Substitutions in a nanobody against a Streptomyces LysR substrate-binding domain

The target, a LysR substrate-binding domain-containing protein from Streptomyces: MGGLLAMLESREIQLALLWDYHWRRVDDPCLTVTHLIDDPTVLIVARDHRLAGRESVDITELTDENWITRADEHPVADVLARTCQAAGFRPTVSFHAHDYQEAQAMVSIGLGIALAPRPALTNLLSGIEAVSLRPSAPTRRILLARLTERRPTPAESAAEELFREVSRDIEKGYER

The starting nanobody: EVQLVESGGGLVQAGGSLRLSCVASGITLSPLATAWYRQPPGNERDWVATINVVFPNYADSVKGRFTVSRDNAKNTLYLQMNSLEPEDTATYYCWDFLSDIWGQGTLVTVSS

Here is the predicted structure of the unmutated complex.
Amino acid sequence: MGGLLAMLESREIQLALLWDYHWRRVDDPCLTVTHLIDDPTVLIVARDHRLAGRESVDITELTDENWITRADEHPVADVLARTCQAAGFRPTVSFHAHDYQEAQAMVSIGLGIALAPRPALTNLLSGIEAVSLRPSAPTRRILLARLTERRPTPAESAAEELFREVSRDIEKGYER
Amino acid sequence: EVQLVESGGGLVQAGGSLRLSCVASGITLSPLATAWYRQPPGNERDWVATINVVFPNYADSVKGRFTVSRDNAKNTLYLQMNSLEPEDTATYYCWDFLSDIWGQGTLVTVSS
């Protein structure tokens, strides 16, 4: 099961924002989910790193790298471990960043490389570059959920449509 | 540079009010959800309030006393804190859910 981001509750609305990755899908028949956003993970490296300028990188090319990661209990902390596990190795972690601003700074000075979700990278620090992962990047799905047996109210249906519209606008921003 | 910068903290007497601001630069605050958290001295970060596309939600401990809002034109998240209690003493952080970016925090101290 994925994680809970927020409960959205009022008199007429009972919704939740959730997230998942393929290794821990939200797959509860009690929930009806609306997919909002696919948020793929990218690799960030220093501009002078051997991998800078690559269109994409196979995860198996990263076995000897030093990694900058997030605190263990953060929901995305598992992404690095799971990605490396699927490729047959464990990452060597040199630094635990408090946020992606700090992670970018550590990458820029050559302390290591990092994974980051695409929204965190909309304005990269000078001196770092984003590189796509293959065969496929771990992708966080952002979801809106309601209880399956509860008929949606008109307010819930309207809210759901607003979330979809906002999500489409956000995804358009990724393409630019 | 991408950052969230909180301000408006300080020392206030119990029963008083403060308004916190969180200004985003280098990103647009997520229209899906943004939130306030707080970390009391020596404790873990606790959720305080979230504002989403439709309406705000609050932790039970602050409901009725705190109001979260945002000004999209200023790319700013606000937390109006009324009827403050000593238990509200904490460093307050804003958080953008989609980008997973935190601010550096602003300290609020509520004296009895």

Each chain is numbered sequentially, without an antibody numbering scheme. All structures and effects on binding are computed predictions, not measurements.

At the start, the binder's P31 and L32 (CDR1) and V53 (CDR2) cover a hydrophobic helical face formed by target L162, F163, V166 and I170. The rest of CDR2 reaches toward the target's N-terminal region. In CDR3, F97 and L98 lie against nonpolar target residues, including I37, P119 and I142, while D100 forms a salt bridge with target R70, hydrogen-bonds to H74 and rests on Y100.

1. The mutant with T50S in CDR2 and D100R in CDR3 is far inferior to the starting design by the score. T50 only grazed the target, whereas D100 paired with target R70. Arginine would put a positive charge beside that positive partner, making it the likelier culprit, but the mutant has no reliable pose in which to check.

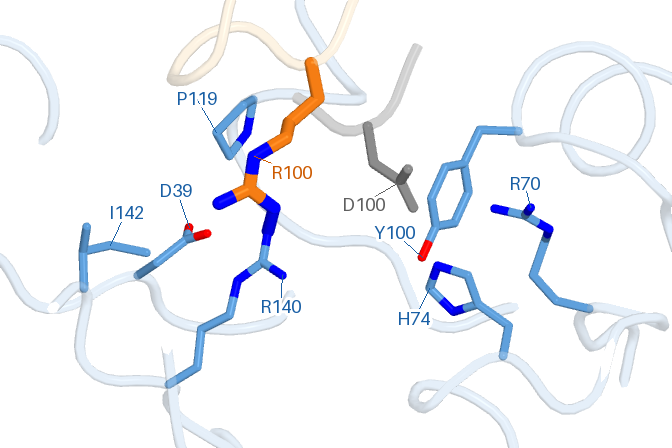
D100R is shown near target R70, H74 and R140, with the old side chain gray, the new one orange and target residues blue. In every panel, a dashed line is a polar contact in that particular model; the text counts only contacts that most of the models share.

2. Combining P31S, L32V and V53M also gives a far inferior score. All three original residues lay on the helix carrying target V166, and the model cannot place the mutant with confidence. Serine adds polarity, valine shortens the reach and methionine needs more room, so any of them could disturb this patch.

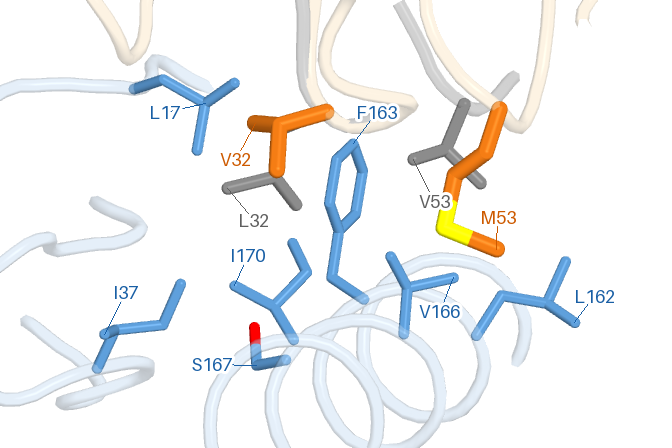
L32V and V53M are shown with target L162, F163, V166 and I170.

3. With P31G, L32V and S99T, the mutant is inferior by the score. Its placement is again uncertain. Glycine and valine remove carbon that covered target V166 and I170, and threonine adds a branch where S99 met target P119 and A120. L32V recurs here, though with companions that could share the blame.

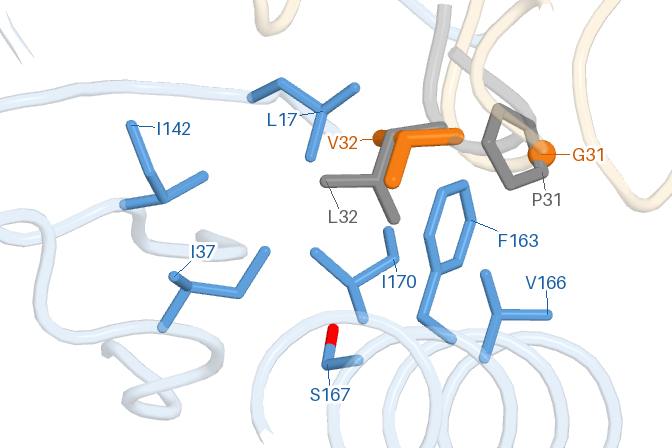
L32V and P31G are shown near target F163, V166 and I170.

4. The CDR3 pair L98Q and D100L scores as far inferior. No dependable pose emerges. Glutamine brings a polar amide to where L98 touched target I37, P119 and I170, and leucine cannot reproduce the salt bridge to target R70. Each position plausibly receives the opposite of the chemistry it needs.

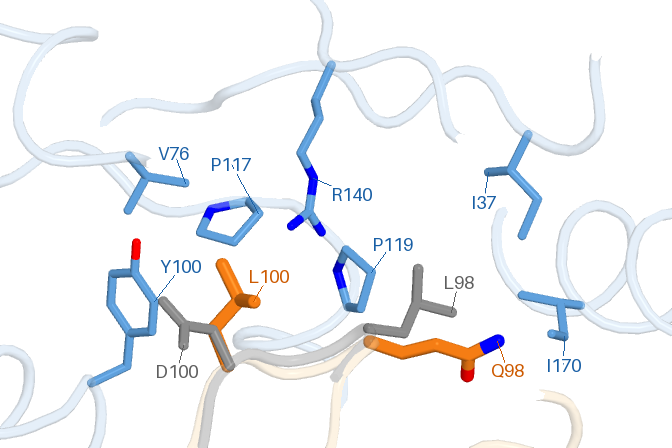
L98Q and D100L are overlaid on the earlier pose, near target I37, Y100, P119 and R140.

5. G26T, N57Q and D100E together are superior by the score, and this mutant becomes the best design so far. Glutamate keeps the negative charge on a longer arm and pairs with target R140 in place of R70. Q57 moves its hydrogen bond from the backbone of target E9 to that of M7 and also touches L8. T26, like the glycine, only brushes the target. Elsewhere, binder Q3 gains a hydrogen bond to the backbone of target A120, while binder V2 and I101 each give up a contact. The gain cannot be assigned to one substitution, and all three are carried forward.

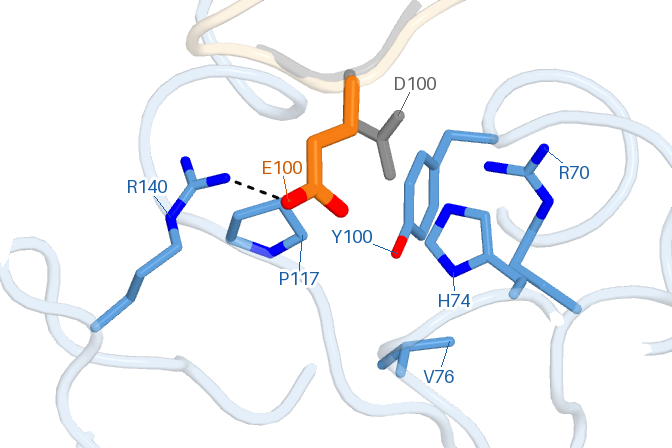
D100E is shown among target R70, H74, Y100 and R140.

6. Against this new baseline, L32N with L98V is far inferior by the score. The model finds no convincing arrangement. Asparagine is a poor chemical match for target F163, V166 and I170, and valine, though hydrophobic, may be too short to span target P119, I142 and I170 as L98 does.

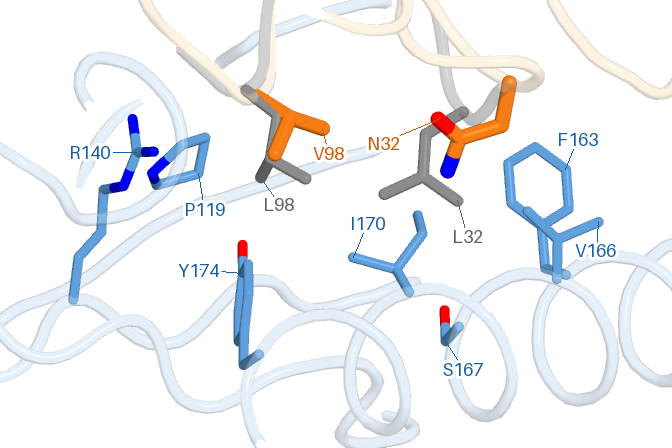
L98V and L32N are overlaid on the earlier pose, near target P119, F163, V166 and I170.

7. The score rates the mutant carrying V53D, F55Q and S99R as far inferior. D53 loses target F163 and only skims L162 and V166, and Q55 keeps little of the phenylalanine's contact with target L8, E9 and I13. Binder Q57 also loses its hydrogen bond. R99 still lies against target P119 and A120, so the two polar replacements in CDR2 seem the likelier cause.

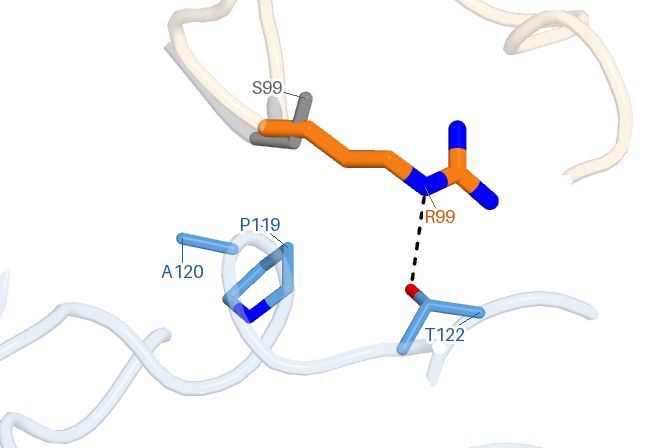
S99R is shown beside target P119, A120 and T122.

8. F55L paired with L98R yields another far inferior score. The binder's position is unresolved. Leucine offers less surface than the ring at 55, and arginine at 98 would bring charge into a nonpolar site, close to the like charge of target R140.

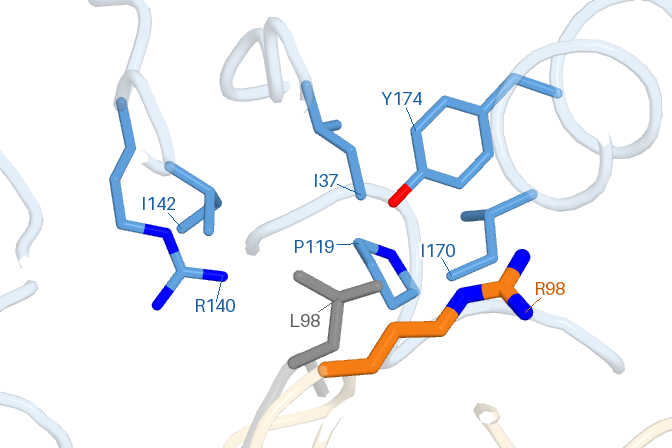
L98R is overlaid on the earlier pose, among target P119, R140, I142 and I170.

9. The L32E and F97I mutant is far inferior by the score. It too lacks a trustworthy pose. Glutamate would be costly to bury against target F163 and V166, and isoleucine may not fill the space that F97 occupies between target L5, L17 and I142.

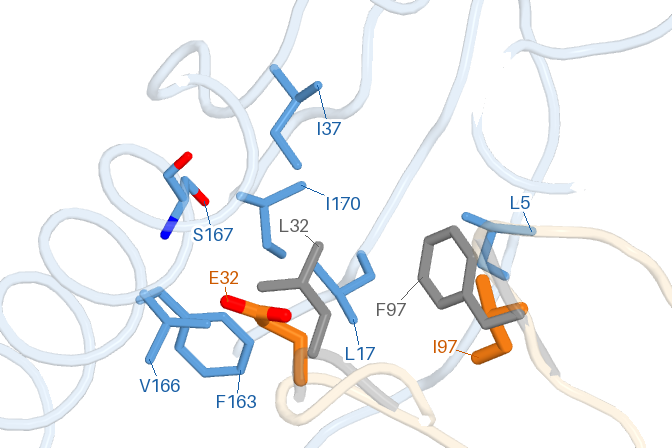
L32E and F97I are overlaid on the earlier pose, near target L5, L17, F163 and V166.

10. Introducing P31I and S99A makes the design inferior by the score. I31 keeps target V166 but loses I170, and A99 keeps P119 but loses A120. The binder shifts, gaining some contacts but breaking the hydrogen bond from its Q3 and bringing its D60 near the like-charged target E12. The loss may reflect this repositioning as much as either side chain.

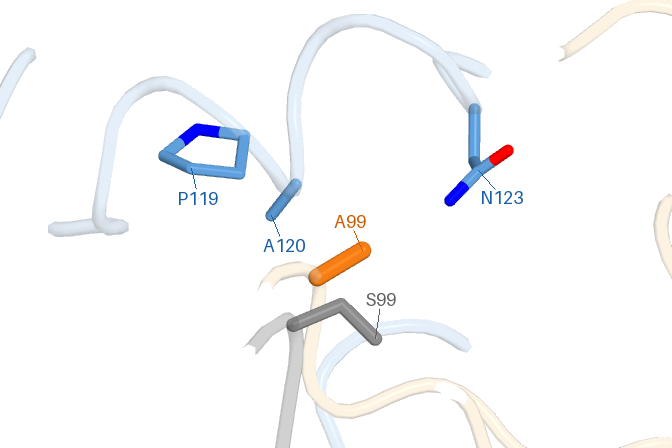
S99A is shown with target P119, A120 and N123.

11. T26Y with P31E, both in CDR1, leaves the score essentially level, and neither is kept. Y26 makes a backbone hydrogen bond to target T122 and rests on N123, while E31 retains target V166 but loses I170. The effects may cancel. At least in this combination, position 31 tolerates a charge.

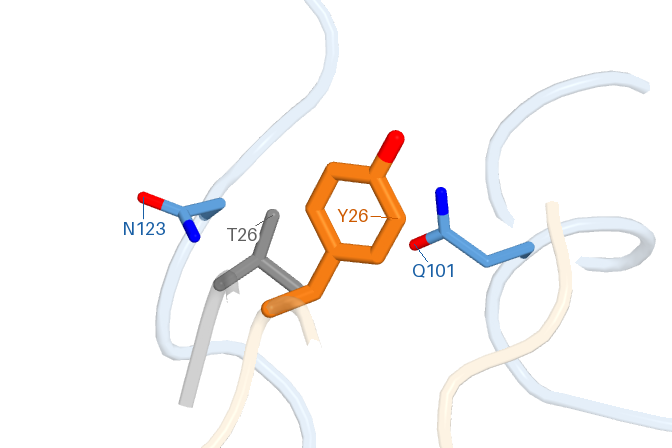
T26Y is shown near target Q101 and N123.

12. A far inferior score follows from P31R with L98Q. The model cannot settle on a pose. Since the previous mutant tolerated losing the proline, suspicion falls on glutamine in the nonpolar site of L98, although arginine at 31 may do its own harm.

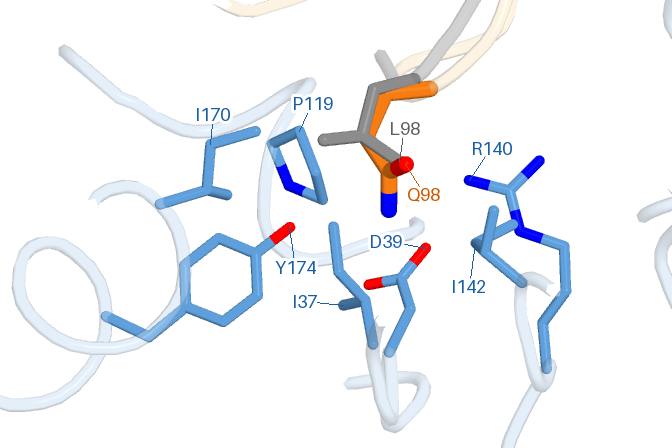
L98Q is overlaid on the earlier pose, among target I37, P119, I142 and I170.

13. P31N and L32V produce a mutant that is far inferior by the score. As with every replacement of L32 so far, no reliable pose results. Leucine's length and hydrophobicity probably both matter near target F163, but it has never been changed alone.

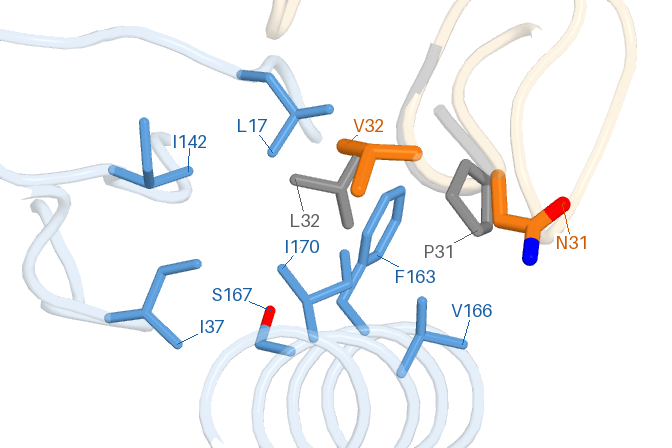
L32V and P31N are shown near target L17, F163, V166 and I170.

14. The CDR2 pair N52L and F55Y is superior by the score and becomes the best design so far. L52 keeps target F163 and trades L8 for L15 and L17, hydrophobic neighbours that should suit leucine better than asparagine. Y55 leaves target L8, E9 and I13 for L15, E156 and A159, and hydrogen-bonds to E156, presumably through its new hydroxyl. Binder framework residue W47 now meets target M7, E12 and I13, while binder V54, Q57 and F97 each lose an interaction. Both substitutions are kept.

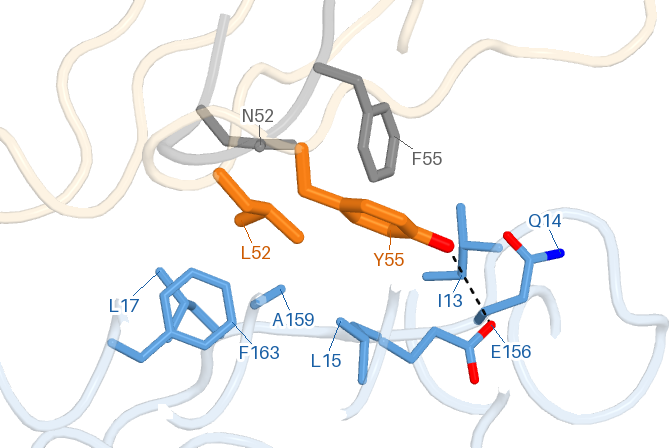
F55Y and N52L are shown with target L15, L17, E156, A159 and F163.

15. Adding I27Y in CDR1 and L52M in CDR2 gives a superior score, and both are retained. Y27 rests on target T122, where isoleucine touched A120, and binder Q3 gains a hydrogen bond to T122. M52 has the same partners as leucine, target L15, L17 and F163, so the contacts reveal no advantage of its own. Nearby, binder Y55 gains target F163, and binder L32 exchanges target V166 and I170 for L17.

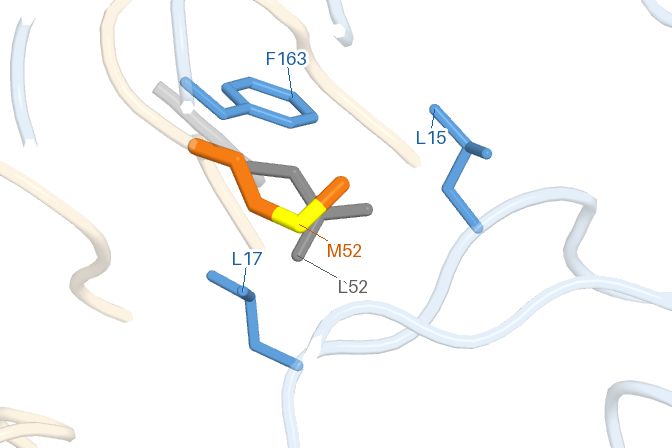
L52M is shown against target L15, L17 and F163.

Mutant 15 is the best design overall, far superior to the start by the score and with a confidently predicted interface. It carries G26T, I27Y, N52M, F55Y, N57Q and D100E.

Its sequence: EVQLVESGGGLVQAGGSLRLSCVASTYTLSPLATAWYRQPPGNERDWVATIMVVYPQYADSVKGRFTVSRDNAKNTLYLQMNSLEPEDTATYYCWDFLSEIWGQGTLVTVSS

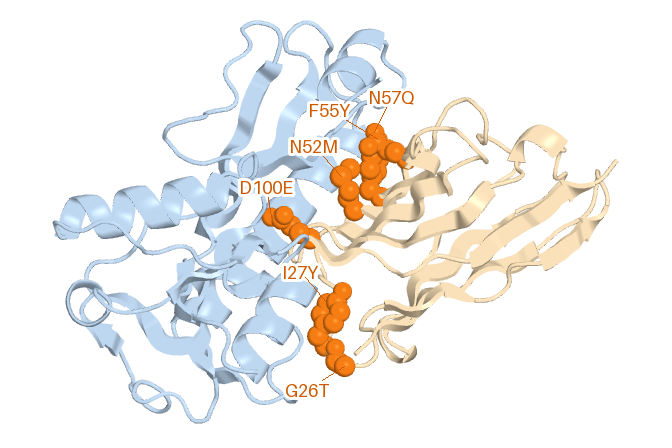
The final complex has the target in pale blue, the binder in pale orange and side chains that differ from the start as orange spheres.

For this target, the predictions favor a broad hydrophobic contact with polar anchors at its edges. On the binder, that means leucine or methionine at 52 against target L15, L17 and F163, valine at 53 on the adjoining helix, and tyrosine at 55 near target E156 and A159. They also favor keeping binder L32 against target L17, F97 against target L17, L18, W19 and I142, and L98 against target P119, I142 and I170.

Binder position 100 appears to need an acid: in the final model, E100 forms salt bridges with both target R70 and R140 and hydrogen-bonds to H74. Binder Q57 bonds to the backbone of target Q14 and L15, and binder T26 and Y27 meet target T122.

The predictions argue against smaller, polar or charged replacements at binder positions 32, 53, 97 and 98, a small or non-aromatic side chain at 55, and a basic or nonpolar residue at 100. Because every mutant combines substitutions, each of these preferences remains an inference.